Designing a minibinder against a bacterial Stage 0 sporulation protein A homolog

The surface that this binder covers on its target, a bacterial Stage 0 sporulation protein A homolog, is made of an acidic helix, a short strand and the neighboring loops. Nothing here was measured at the bench: the structures and all effects on binding are a model's predictions.

Target sequence: MKVLNFEDSVYKANAIRKVLNQCGVAKIELVSNVEDGLQMLKNAEDAGAPFDLIITDMHYPMKQGAVSDTEAGEKLVQLLQEQGKQTKVIVCSSRNMKLPGVYGCIWYSEISDWEEELCDLVREMEKNR

Starting binder: SRERYRALVYEWFYMKYERYKNRDKEKGKLLVRRMYEKLKKRDPEYEEEIEEVYEEIKRLIER

Predicted structure:
Amino acid sequence: MKVLNFEDSVYKANAIRKVLNQCGVAKIELVSNVEDGLQMLKNAEDAGAPFDLIITDMHYPMKQGAVSDTEAGEKLVQLLQEQGKQTKVIVCSSRNMKLPGVYGCIWYSEISDWEEELCDLVREMEKNR
Amino acid sequence: SRERYRALVYEWFYMKYERYKNRDKEKGKLLVRRMYEKLKKRDPEYEEEIEEVYEEIKRLIER
Repeated sequence: MKVLNFEDSVYKANAIRKVLNQCGVAKIELVSNVEDGLQMLKNAEDAGAPFDLIITDMHYPMKQGAVSDTEAGEKLVQLLQEQGKQTKVIVCSSRNMKLPGVYGCIWYSEISDWEEELCDLVREMEKNR
Repeated sequence: SRERYRALVYEWFYMKYERYKNRDKEKGKLLVRRMYEKLKKRDPEYEEEIEEVYEEIKRLIER
């Protein structure tokens, strides 16, 4: 399983990486904005090694050097859907929220056991591959 | 306010249960219980509200 994480917080990106490593996922790339992430997705497809899973926050820049956009994660999901992309998306947000069309939403909070939920979703995806 | 807090806790428990109810119902119950225990430690001044909501959610998920 190969994961692309859209996240501009180094602390949160490291926390997600640790959880993924603990549940058996080693191939994790990090990107901090929509534009670079879309390019990485395209490059991986062109190389015949597409990403299987996107994990995204909601708040990060649309492009390098831009201010953080509170809707970047929603915009990413919408762009992927418009392009007919089948890549699974998990939202991991400090807001306890739902977003239509994604594989799952994880509330990133100390009281939510978000680590176990992320592993449950990943294992479910691995089982259904 | 205590009313606002109560509504938030209800939402938090309910959404956790909703996430699991069609995937692994017993895991959902376990995670809601863990959230309840963590909230009592974090917000002891709201223990009554946490207890009331937890009992309400348990009745809902046991039907």

The target's helix presents Glu116, Glu117, Asp120, Leu121 and Glu124, and its strand carries Cys105 and Trp107. The loops supply Asn96 to Lys98, Tyr103, and Glu110 to Asp113. The binder meets them with its first two helices. It is 63 residues long, and below, every residue numbered within that range is the binder's and every higher one the target's. Each candidate makes one swap in the template, meaning the best design so far, and is compared with it.

What does Arg23→His do in the binder's first helix? It is expected to hurt badly, and the template stays. Arginine forms a salt bridge with target Glu124, which the shorter, mostly neutral histidine hardly reaches. Binder Arg19 takes over the pairing, apparently without making up the loss, and binder Tyr20 comes off Glu117.

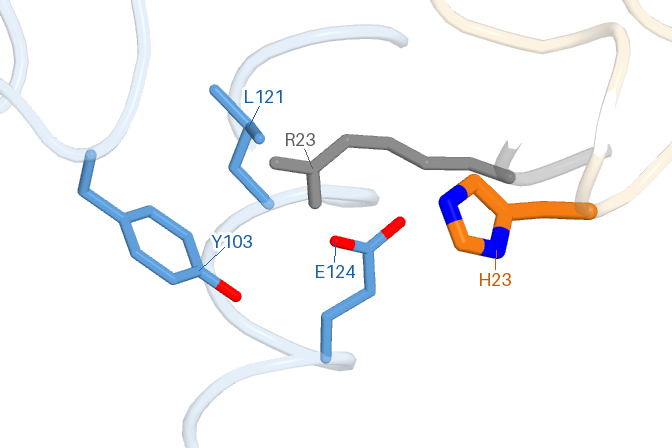
Arg23→His, with the old side chain in gray, the new one in orange, and target Tyr103, Leu121 and Glu124 in blue. The close-ups each come from a single predicted structure, whose polar contacts are dashed; some don't hold up in repeat predictions, and the text doesn't count them.

Does reversing a charge on the same helix with Glu11→Arg matter? Predicted binding is about the same, and the swap is not kept. The glutamate only grazes target Asn96 and the arginine finds no lasting partner, so there seems to be little to lose or gain.

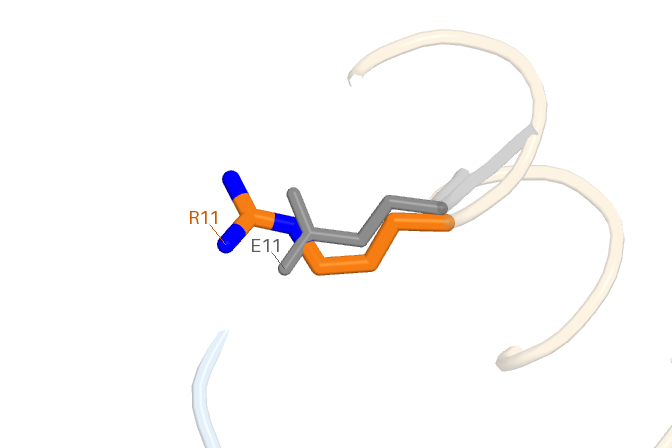
Glu11→Arg, with no target residue near enough to draw.

How does Tyr20→Trp fare, opposite the target's helix? It is expected to help, and this candidate becomes the template. Tyrosine rests against target Glu117 and Asp120 and hydrogen bonds to Asp120. Tryptophan keeps both neighbors, bonds to Glu117 instead, and extends to Leu121. Binder Arg23 now lies against Leu121 too, though binder Lys27 loses its packing with Glu116. The larger ring probably suits this spot because it covers a nonpolar side chain while still offering an NH to an acid.

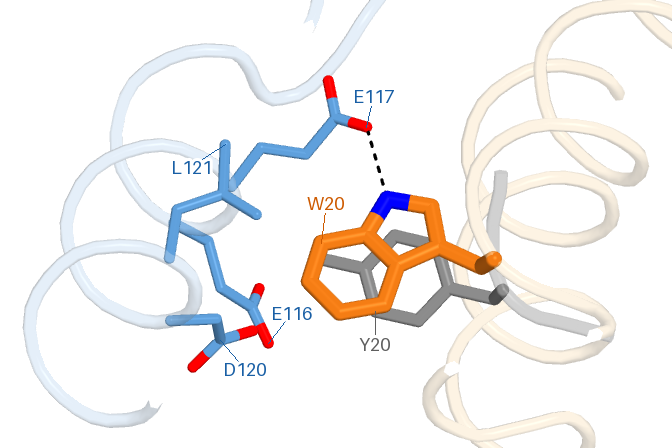
Tyr20→Trp beside target Glu116, Glu117, Asp120 and Leu121.

What about Leu31→Gln in the binder's second helix? This swap is expected to hurt a great deal and is dropped. In the template, leucine leans on target Glu117, whereas glutamine makes only glancing contact with Glu117 and Asp120. Binder Arg34 gains a salt bridge to Asp113, but Lys27 loses its bridge to Glu116 and Arg23 leaves Leu121. A flexible polar group seems a poor replacement for firm packing, even among acids.

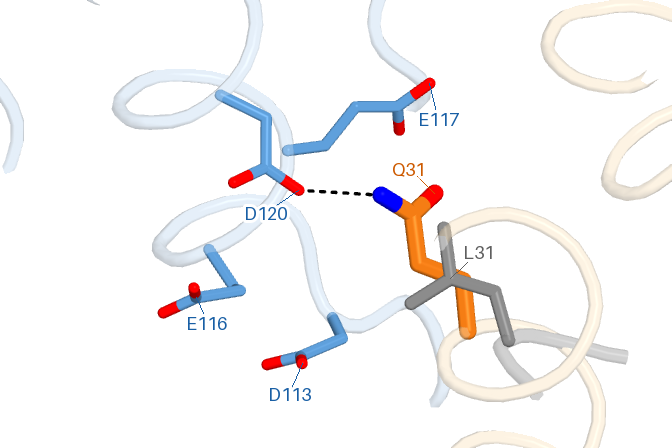
Leu31→Gln with target Asp113, Glu116, Glu117 and Asp120.

What follows from Trp12→Ile in the first helix? It is expected to hurt severely, so tryptophan stays. Its ring lies against target Trp107 and Ile111, and with isoleucine the model cannot place the binder reliably. There are no new contacts to read, but a small branched side chain probably cannot cover this hydrophobic patch.

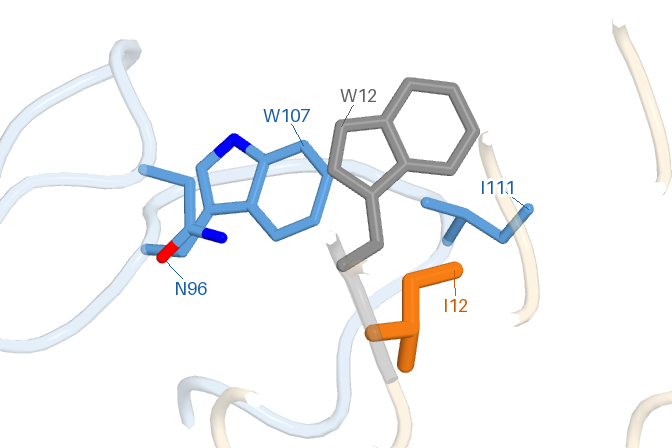
Trp12→Ile near target Asn96, Trp107 and Ile111.

Does moving a branch point with Leu39→Ile make a difference? No real change is expected, and the template keeps leucine. Both side chains reach from the second helix to target Ile111, as fits their similar size and nonpolar character.

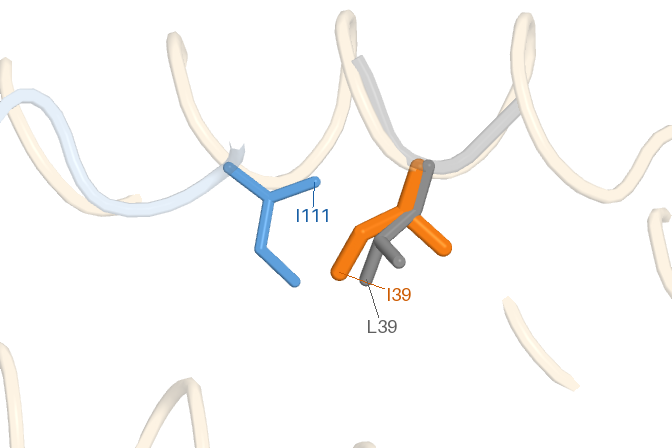
Leu39→Ile next to target Ile111.

And a ring in the same place, Leu39→Phe? That is expected to hurt greatly, and the candidate is set aside. Phenylalanine still touches target Ile111, but binder Trp12 loses Ile111 and picks up Asn96, while binder Met35 loses Ile111 and Ser112. The extra bulk appears to crowd its neighbors off the patch they share.

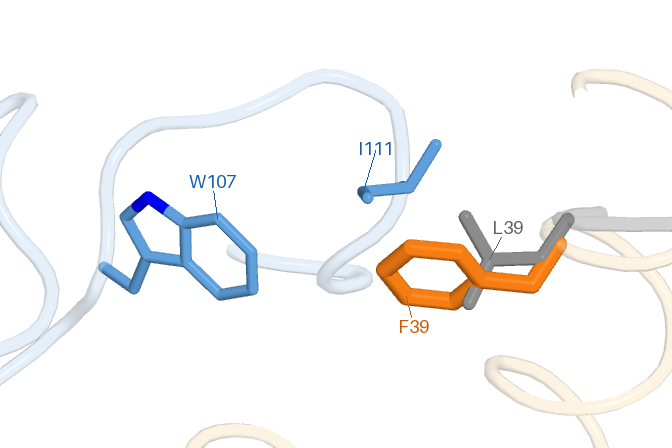
Leu39→Phe with target Trp107 and Ile111.

How does the design respond to Arg23→Tyr? The swap is expected to hurt badly and is not carried forward. In this template, arginine hydrogen bonds to the backbone of target Tyr103, runs along Leu121 and pairs with Glu124. The tyrosine candidate yields no trustworthy arrangement of the complex, perhaps because a rigid, neutral ring cannot do those jobs together.

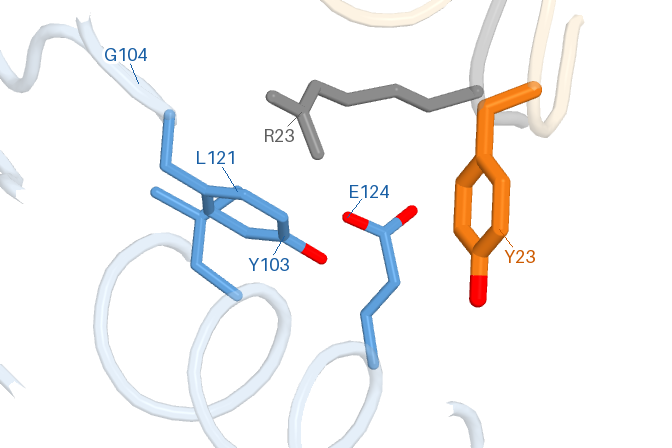
Arg23→Tyr among target Tyr103, Gly104, Leu121 and Glu124.

What if the charge there is reversed, with Arg23→Glu? Binding is again expected to be badly hurt, and arginine remains. The binder's placement becomes uncertain, so any explanation rests on chemistry: an acid would likely repel target Glu124, and it has no donor for the Tyr103 backbone.

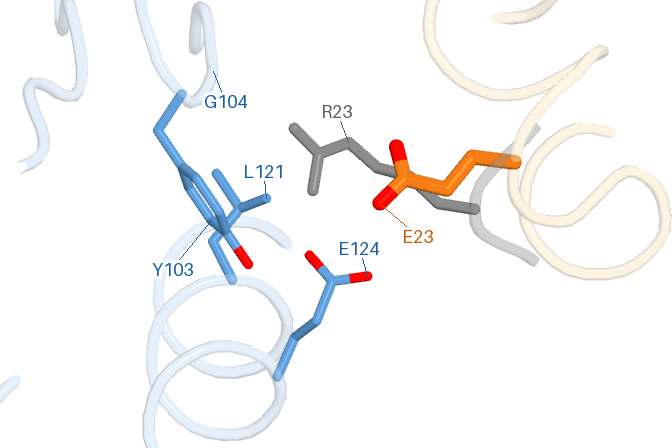
Arg23→Glu with target Tyr103, Gly104, Leu121 and Glu124.

Where does Met15→Tyr in the first helix lead? It is expected to hurt, though less drastically, and the template is unchanged. Methionine lies across target Asn96, Met97 and Lys98, while tyrosine keeps Asn96 and Lys98 but misses Met97. The stiff ring may fit this loop less comfortably than a flexible chain.

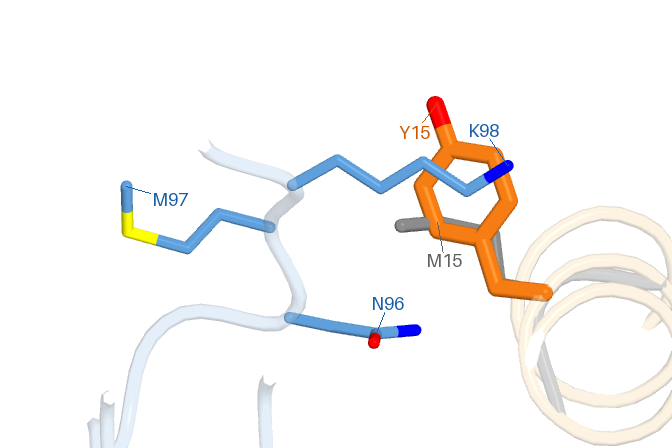
Met15→Tyr beside target Asn96, Met97 and Lys98.

What happens with Leu31→Tyr? This swap is expected to help and joins Trp20 in the template. Where leucine meets only target Glu117, tyrosine spreads over Asp113, Glu116 and Glu117, with hydrogen bonds to Asp120 and to the backbone of Glu116 and Glu117. Binder Lys27 gives up its salt bridge to Glu116. A broad ring tipped with a hydroxyl plausibly outweighs that loss by supplying both packing and polar bonding.

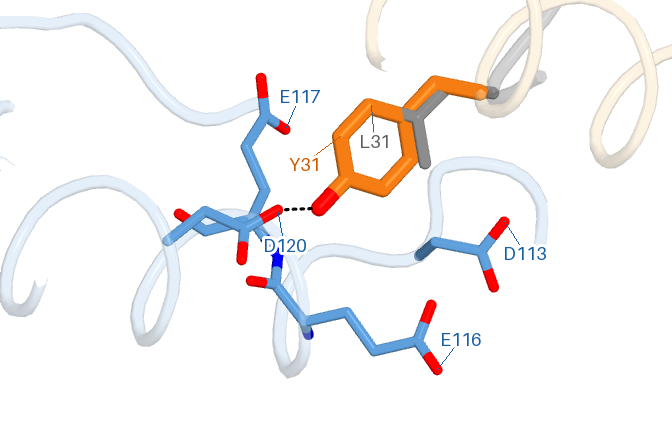
Leu31→Tyr with target Asp113, Glu116, Glu117 and Asp120.

How does Tyr31→Val compare with that template? It is expected to hurt heavily, so tyrosine is retained. The model finds no dependable way to seat this candidate on the target. Valine is probably too short to span the surface from Asp113 to Glu117, and its side chain cannot hydrogen bond to Asp120.

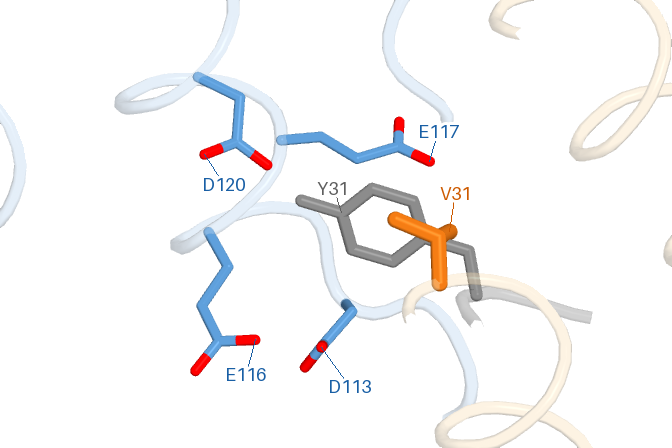
Tyr31→Val near target Asp113, Glu116, Glu117 and Asp120.

What comes of Lys27→Leu, a turn earlier in the second helix? The predicted effect is roughly neutral, and lysine stays. Leucine still rests on target Asp120 but cannot form lysine's salt bridge with it. Elsewhere, binder Lys16 gains packing against Glu117 and binder Arg34 loses its bridge to Glu116. The charge at position 27 looks dispensable, at least while the packing remains.

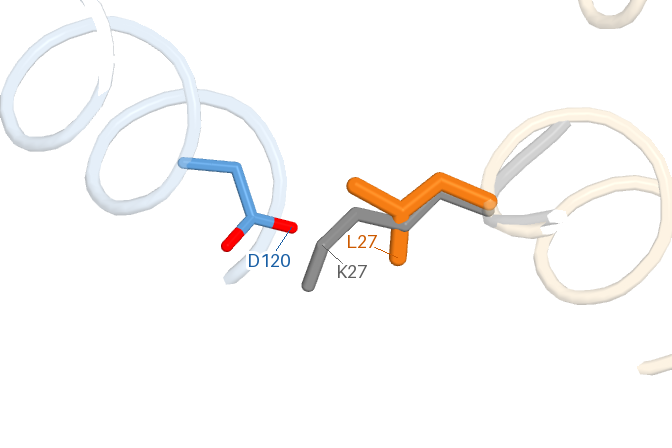
Lys27→Leu next to target Asp120.

Does exchanging one nonpolar residue for another, Met35→Ile, change things? It is expected to hurt sharply and is discarded. Methionine stretches from the second helix to target Trp107, Ile111 and Ser112, while isoleucine reaches only Ile111. A new salt bridge from binder Arg34 to Asp113 does not rescue the candidate. The site seems to need methionine's length and flexibility as well as its nonpolar character.

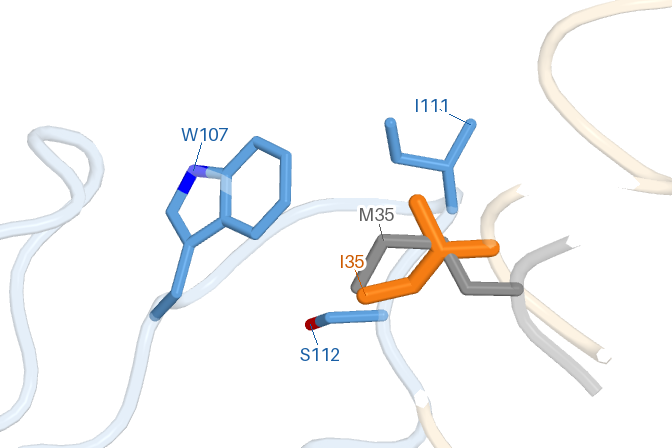
Met35→Ile with target Trp107, Ile111 and Ser112.

What does a neutral amide do in Arg23→Gln? This candidate is expected to hurt binding greatly, leaving the template as it is. Glutamine loses arginine's contacts with target Tyr103 and Leu121 and scarcely meets Glu124. Binder Arg19 again turns to Glu124, here abandoning hydrogen bonds to Asn96 and the backbone of Met97 and Cys105. Part of the cost may therefore come from disturbing a neighbor.

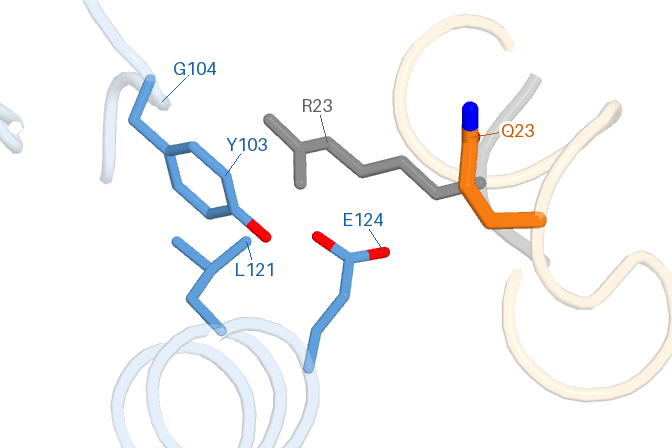
Arg23→Gln beside target Tyr103, Gly104, Leu121 and Glu124.

And the same amide earlier in the first helix, Lys16→Gln? It is expected to help, making this candidate the new template. Lysine touches target Ser112, bonds to its backbone and forms a salt bridge with Glu117, whereas glutamine simply hydrogen bonds to Glu117. Binder Arg19 now pairs with Glu117, and binder Lys38 takes up the Ser112 backbone. In exchange, Arg19 loses its backbone bonds to Met97 and Cys105, and Tyr31 its backbone bond to Glu116. The neighbors may be better placed for lysine's former roles, but the contacts alone do not clearly explain the gain.

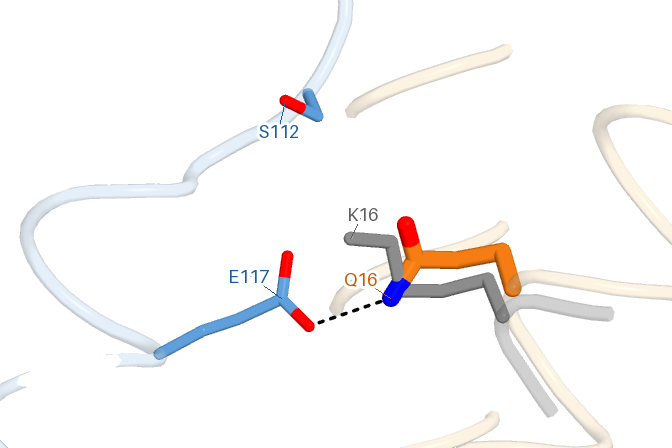
Lys16→Gln with target Ser112 and Glu117.

What is the effect of Met15→Glu? Little or no change is expected, so methionine is kept. Glutamate trades the packing along target Asn96, Met97 and Lys98 for a salt bridge to Lys98, and binder Arg19 slips off Cys105. The charge pair, which tyrosine cannot offer here, may roughly repay the lost packing.

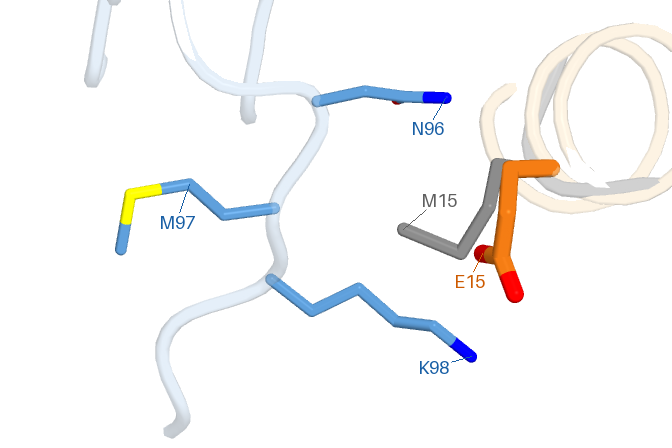
Met15→Glu near target Asn96, Met97 and Lys98.

The best design overall carries Lys16→Gln + Tyr20→Trp + Leu31→Tyr. Together these swaps are expected to help greatly relative to the starting binder, and the model is confident in the interface.

Final binder: SRERYRALVYEWFYMQYERWKNRDKEKGKLYVRRMYEKLKKRDPEYEEEIEEVYEEIKRLIER

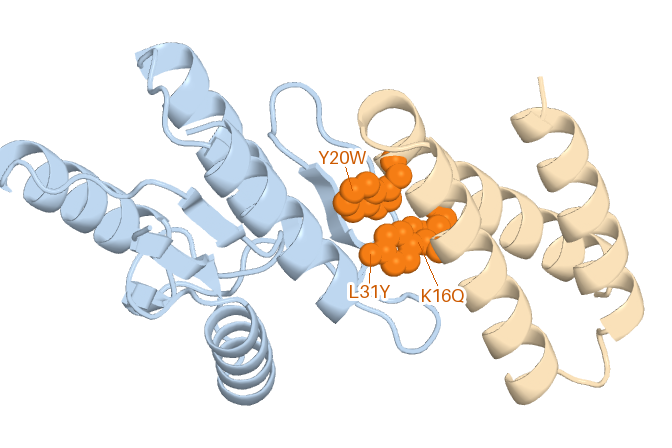
The whole final complex, with the target in pale blue, the binder in pale orange, and the side chains from Lys16→Gln + Tyr20→Trp + Leu31→Tyr as orange spheres.

Along the target's acidic helix, the predictions favor aromatic side chains that also donate hydrogen bonds: binder Trp20 over Glu117, Asp120 and Leu121, and binder Tyr31 over Asp113, Glu116 and Glu117, with a bond to Asp120. They favor arginine at position 23, where it links the Tyr103 backbone, Leu121 and Glu124. Positive charge is not needed everywhere, since glutamine is preferred to lysine at 16 and leucine does about as well as lysine at 27. Binder Arg19, Arg34, Lys38 and Arg42 also form modelled salt bridges, but no swap tests them.

Around target Trp107 and Ile111, the predictions favor a closely fitted nonpolar cluster, with tryptophan at binder position 12, methionine at 35, and leucine or isoleucine at 39. Beside target Lys98, position 15 accepts methionine or glutamate. They argue against isoleucine at 12 or 35, phenylalanine at 39, tyrosine at 15, glutamine or valine at 31, and histidine, tyrosine, glutamate or glutamine in place of Arg23.